Researcher: The target is a bacterial HTH-type transcriptional regulator: MSLDRVFKALASEVRREILDALREGPKTTGELVMRFPDLSRFAVMQHLKVLWRARLVVSKKQGRERHNFLNPVPIRQVYERWVTKYEGLWAGALTELKRRAEAACARRGDEVHPTSPGVSLRRETRGGRT

The starting binder is a nanobody: EVQLVESGGGLVKPGGSLRLSCAASGFISSNTEMAWFRQAPGKEREFVSAIKSRGPPNYADSVKGRFTISRDNAKNSLYLQMNSLRAEDTAVYYCAADLSRSRGYDDDDSEVWGQGTLVTVSS

How does it sit?

Modeller: All structures and binding effects here are computed, not measured. Numbering runs sequentially along each chain, without an antibody scheme.

The target's Phe42 rests among binder Glu33, Ala35, Phe37, Phe47, Ala96, Asp98 and Glu111. In CDR2, Lys52 and Asn58 hydrogen-bond to the backbone of the target loop just before it. Binder Asp98 forms a salt bridge with target Arg41, binder Glu44 with target Arg53, and binder Asp107 and Asp109 with target Lys61.

Researcher: Each step is compared with the parent, the best binder so far. What does Met34Tyr do?

Modeller: The predicted effect is positive, so this becomes the parent. Both side chains at this CDR1 position only graze target Phe42. Binder Asn58 gains contact with target Ala43, while binder Asp107 loses a backbone hydrogen bond to target Arg41. The benefit may be indirect, perhaps through the loop's shape.

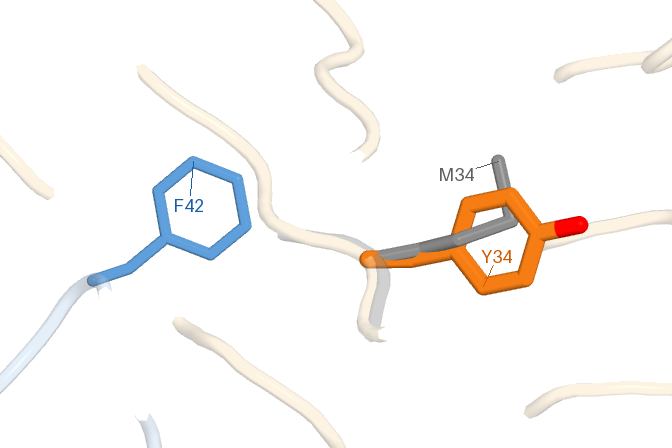
Met34Tyr beside target Phe42, with the old side chain gray, the new one orange and the target blue. Only one of the repeated predictions is pictured each time, with dashes for its possible hydrogen bonds; the text goes by what most predictions agree on, which may be fewer bonds.

Researcher: And Tyr34Met + Ala35Leu + Ser100Asn + Tyr105Phe?

Modeller: The predicted effect is negative, and the parent stays. Binder Ala35 lies against target Phe42 in the parent, and CDR3's Tyr105 against target Arg64. Leucine might crowd the phenylalanine, but the variant cannot be placed reliably, so contacts do not settle the cause.

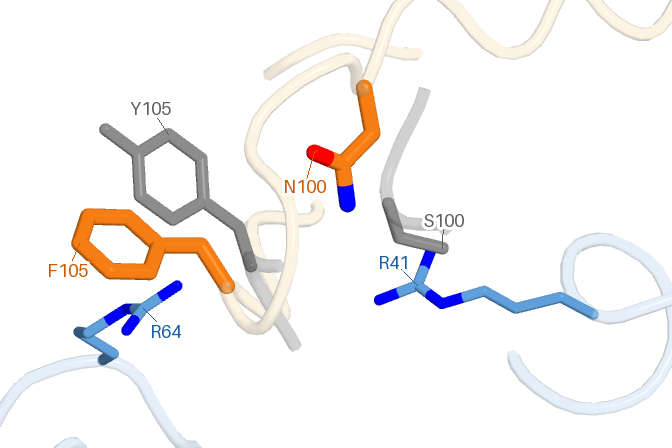
Tyr105Phe and Ser100Asn, with target Arg41 and Arg64.

Researcher: What about Ala35Glu + Ala96Gly + Glu111Phe?

Modeller: These have a strongly negative predicted effect and are dropped. All three original residues touch target Phe42, and no dependable binding arrangement emerges without them. Burying a charge, removing a methyl group or adding a bulky ring could each spoil that pocket.

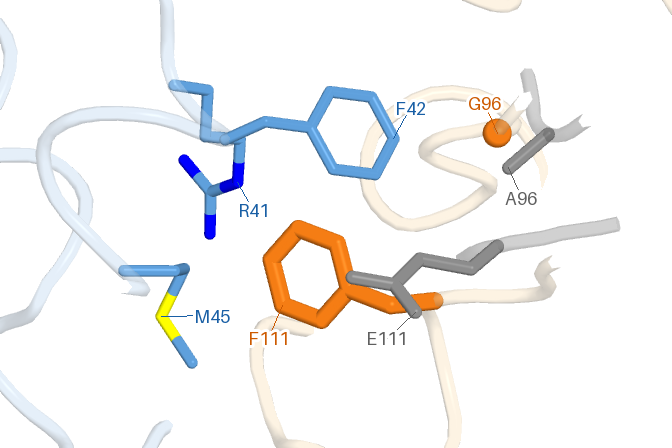
Glu111Phe and Ala96Gly, with target Arg41, Phe42 and Met45.

Researcher: How does Glu33Asp + Tyr34Met + Tyr105Asp + Asp107Ser fare?

Modeller: Its predicted effect is negative, leaving the parent unchanged. The shorter Asp33 keeps contact with target Ser40 and touches target Phe42, but lacks glutamate's hydrogen bond to the target's Arg41 backbone. CDR3 trades target Lys61 for Arg64, which meets binder Asp105, Ser107 and Asp109. The new salt bridges apparently fail to offset the losses, which include binder Tyr34.

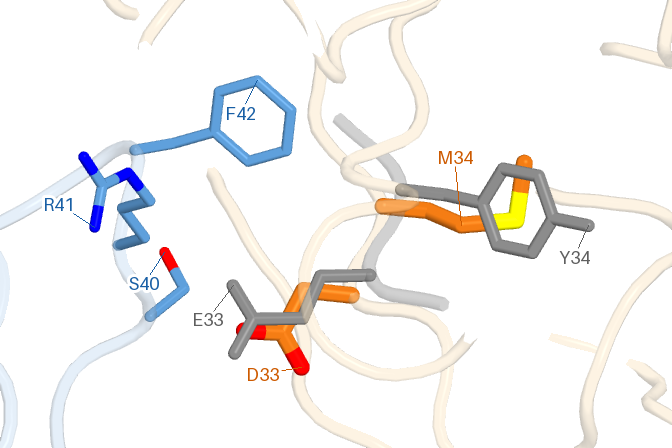
Glu33Asp and Tyr34Met, with target Ser40, Arg41 and Phe42.

Researcher: What happens with Ser100Ile + Asp107Ser?

Modeller: The predicted effect is positive, and both CDR3 substitutions carry forward. Ser100 skims target Arg41, whereas Ile100 has no lasting partner. Position 107 gives up its salt bridge to target Lys61, as does binder Asp109, and binder Pro56 now meets target Asp38. The contacts explain little, though they suggest CDR3 settles differently.

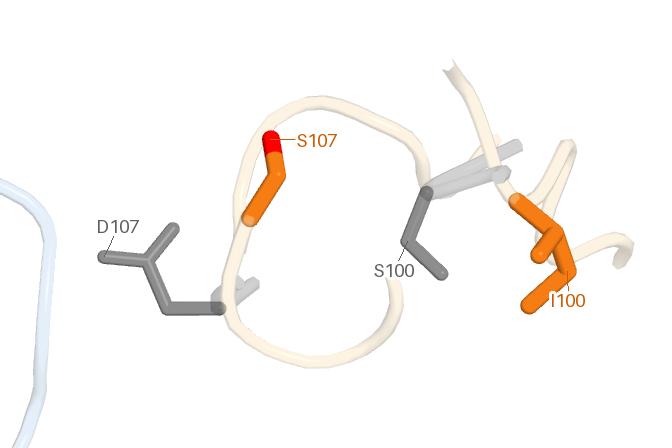
Asp107Ser and Ser100Ile, with the old binder overlaid on the new pose and no target residue near enough to draw.

Researcher: And Gly104Tyr?

Modeller: The predicted effect is negative, so glycine stays. It has no stable target contact, and tyrosine only brushes target Thr28, Arg64 and Glu65. The ring may cost CDR3 backbone freedom while adding little packing.

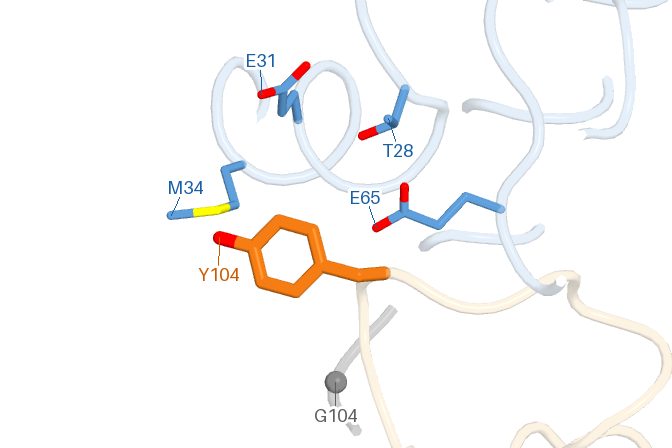
Gly104Tyr near target Thr28, Glu31, Met34 and Glu65, with the old binder overlaid on the new pose.

Researcher: What does Tyr34Leu + Pro56Asp do?

Modeller: Its predicted effect is strongly negative, and neither is kept. Leucine, like tyrosine, hardly reaches target Phe42. In CDR2, proline's contact with target Asp38 disappears, along with binder Asn58's hydrogen bond to that residue's backbone. Binder Asp108 also loses its salt bridge to target Arg41. The new aspartate may be repelled by target Asp38, although losing tyrosine could matter too.

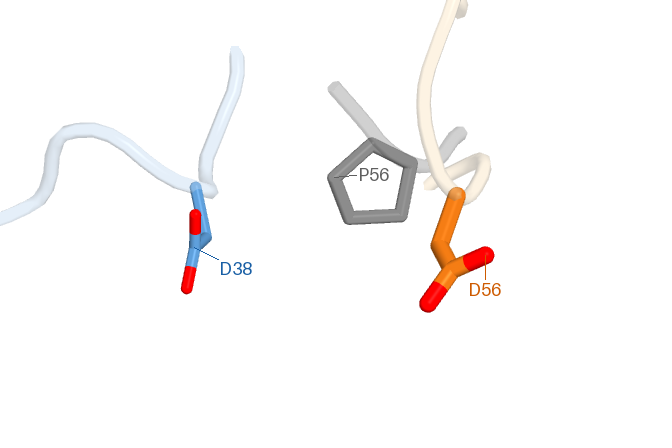
Pro56Asp beside target Asp38.

Researcher: How about Lys52Leu?

Modeller: The predicted effect is strongly negative, so lysine remains. This CDR2 residue lies along target Leu39 and Ser40 and hydrogen-bonds to the backbone of target Pro37. Leucine's side chain cannot donate that bond, and the variant has no reliable placement, suggesting that lysine helps anchor the binder.

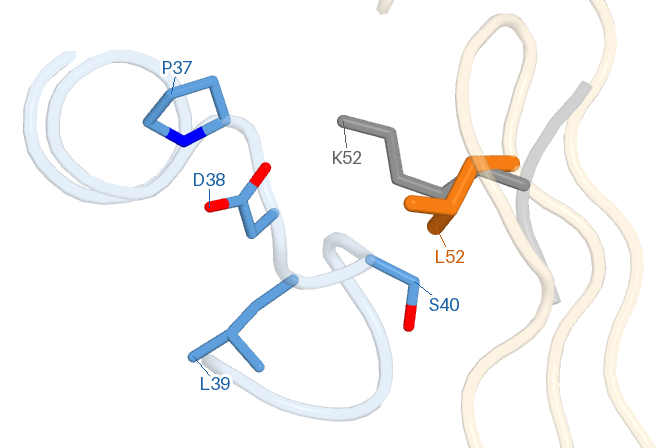
Lys52Leu with target Pro37, Asp38, Leu39 and Ser40.

Researcher: And Tyr34Met by itself?

Modeller: The reversal has a strongly negative predicted effect and is discarded. Contact with target Phe42 stays marginal, while binder Pro56 leaves target Asp38. Binder Glu33 gains target Phe42 and binder Asp108 pairs with target Arg66, evidently without compensating. As in the first step, tyrosine seems to help indirectly.

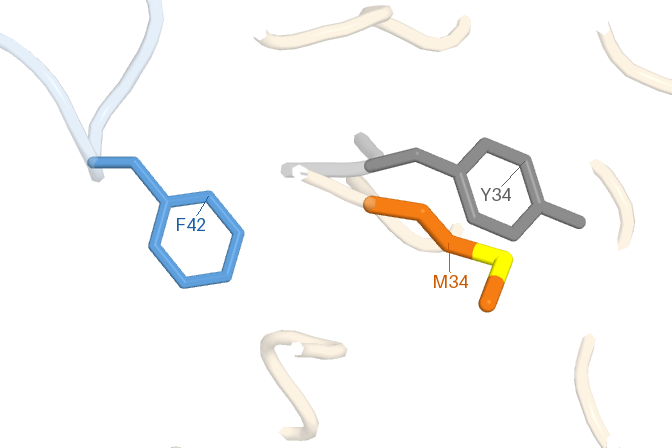
Tyr34Met beside target Phe42.

Researcher: What comes of Tyr105Trp?

Modeller: A negative predicted effect, so the parent stands. Here Tyr105 rests against target Val33 and Arg41, and its backbone hydrogen-bonds to that arginine. Tryptophan loses these contacts and merely skims target Arg64, perhaps because its larger ring does not fit.

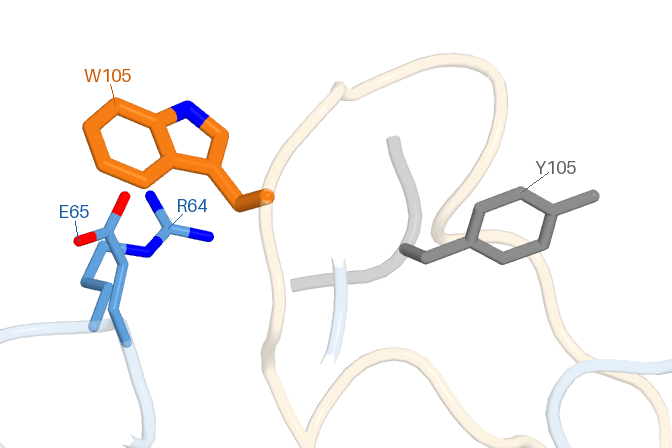
Tyr105Trp near target Arg64 and Glu65, with the old binder overlaid on the new pose.

Researcher: And Tyr34Met + Tyr105Asp + Glu111Ile?

Modeller: Together their predicted effect is positive, giving a new parent. Asp105 leaves tyrosine's site to form a salt bridge with target Lys61 and touch target Arg64. Ile111, also in CDR3, gives up glutamate's salt bridge to target Arg41 but contacts target Met45 as well as Phe42. Binder Glu33 and Ala50 also close on that ring. An acid among basic residues and a nonpolar side chain on a nonpolar patch plausibly outweigh losing binder Tyr34, but neither is tested alone.

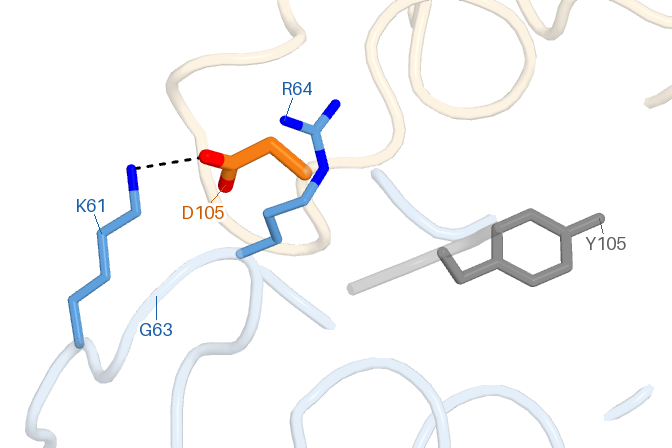
Tyr105Asp near target Lys61, Gly63 and Arg64, with the old binder overlaid on the new pose.

Researcher: What about Asn58Thr + Arg103Tyr + Gly104Ser + Ile111Leu?

Modeller: The predicted effect is strongly negative, and none carries forward. Thr58 still touches target Leu39 but loses asparagine's hydrogen bonds to target Asp38 and Ser40. Binder positions 103 and 104 lose their backbone hydrogen bonds to target Arg64, though Tyr103 finds target Gly30 and Met34. Leu111 keeps target Phe42 but not Met45. The missing hydrogen bonds are a likely cause, although no single substitution can be blamed.

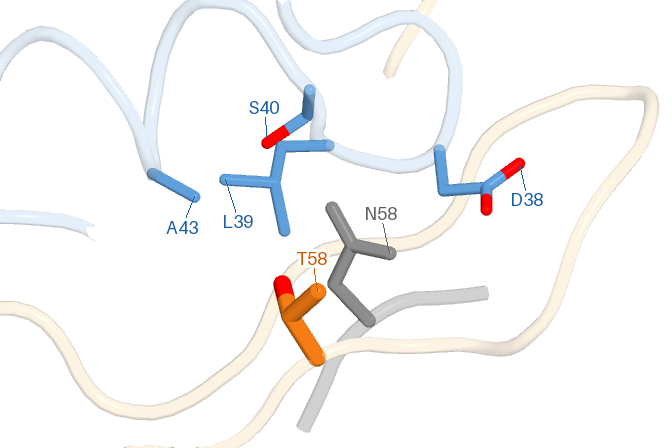
Asn58Thr with target Asp38, Leu39, Ser40 and Ala43.

Researcher: How does Met34Tyr + Ile100Arg + Gly104Gln + Ile111Val fare?

Modeller: With a positive predicted effect, it becomes the parent. Arg100 lies against target Arg41 as isoleucine does, now bringing like charges together. Gln104 loses glycine's backbone hydrogen bond to target Arg64, and Val111 retains target Phe42 without Met45. Those changes hardly explain a gain. Elsewhere, binder Pro56 returns to target Asp38, and binder Asp106 and Ser107 exchange backbone hydrogen bonds to target Arg41 for, respectively, a salt bridge with it and a hydrogen bond to target Arg64. Restoring tyrosine probably contributes, given the earlier single substitutions.

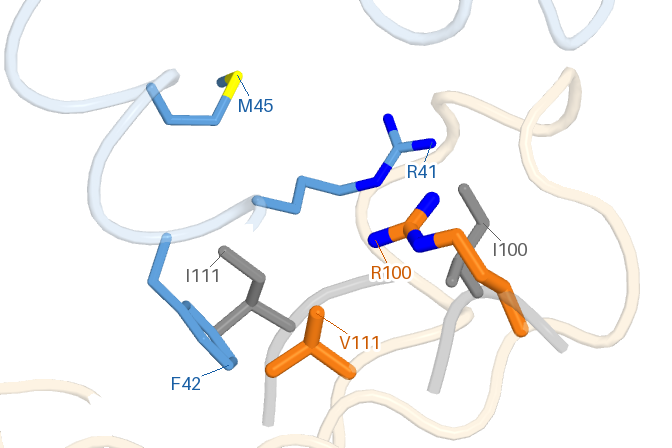
Ile111Val and Ile100Arg, with target Arg41, Phe42 and Met45.

Researcher: And Gln104Phe + Asp105Tyr + Ser107Asp?

Modeller: The predicted effect is negative, so the parent holds. Phe104 gains contact with target Met34, but the links to target Arg64 thin out: binder position 105 trades its salt bridge for a hydrogen bond and packing, position 107 loses its hydrogen bond, and Asp109 loses its salt bridge. That polar network may be worth more than the added aromatic contact.

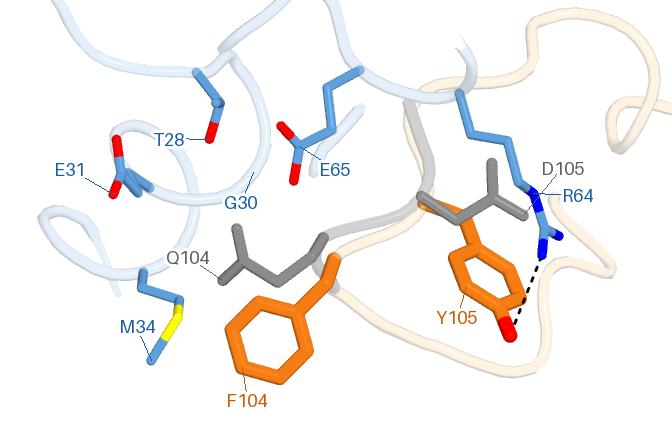
Asp105Tyr and Gln104Phe, with target residues including Met34, Arg64 and Glu65.

Researcher: What does Ala50Ser + Asp98Met do?

Modeller: Its predicted effect is negative, and neither is adopted. Both positions still touch target Phe42, and Ser50 in CDR2 adds a hydrogen bond to target Ser40. Met98 in CDR3 lies against target Arg41 but cannot replace aspartate's salt bridge. The lost charge pair, or extra polarity beside the ring, could be responsible.

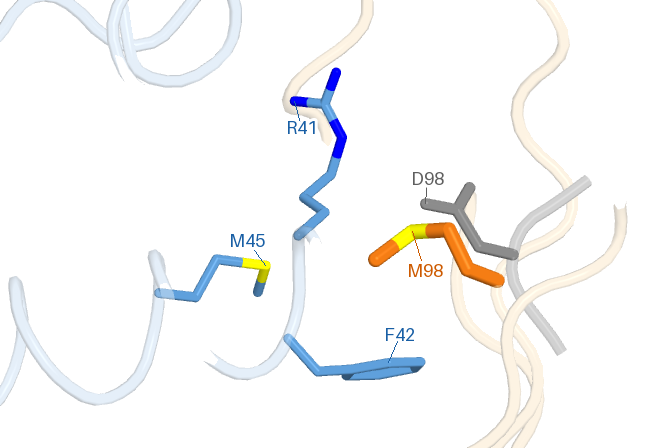
Asp98Met with target Arg41, Phe42 and Met45.

Researcher: Which design is best overall?

Modeller: The one carrying Met34Tyr + Ser100Arg + Gly104Gln + Tyr105Asp + Asp107Ser + Glu111Val. Against the start, the predicted effect is strongly positive, and the interface is modelled with confidence. Its sequence is: EVQLVESGGGLVKPGGSLRLSCAASGFISSNTEYAWFRQAPGKEREFVSAIKSRGPPNYADSVKGRFTISRDNAKNSLYLQMNSLRAEDTAVYYCAADLRRSRQDDSDDSVVWGQGTLVTVSS

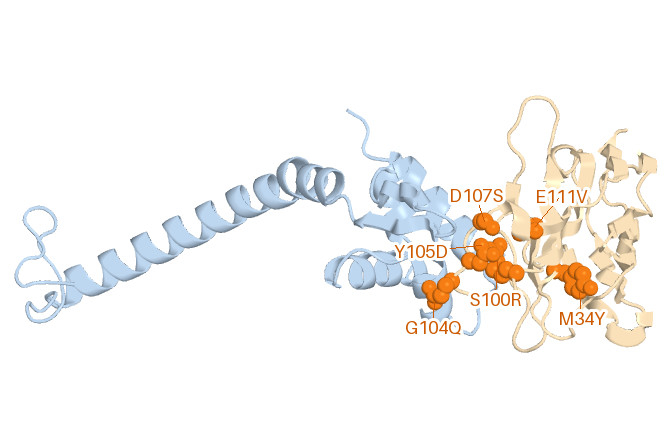
The final complex, with the target pale blue, the binder pale orange and side chains that differ from the start as orange spheres.

Researcher: What does this target want from a binder?

Modeller: The predictions favor a snug pocket for target Phe42, built from the binder's aromatic Phe37 and Phe47, small Ala35, Ala50 and Ala96, and valine or isoleucine at 111. They favor binder Glu33, Lys52 and Asn58 for hydrogen bonds to the neighboring target backbone, with binder Pro56 against target Asp38. The target's arginines suit acidic partners: binder Asp98 and Asp106 for Arg41, and binder Asp105 and Asp109, helped by Ser107, for Arg64. Tyrosine is preferred at binder position 34 despite scarcely touching the target.

In the binder, they argue against leucine at 52, aromatic rings at 104 and tryptophan at 105. Less certainly, because those substitutions come in groups, they also discourage bulk or charge at 35, an acid at 56, threonine at 58 and removing the charge at 98.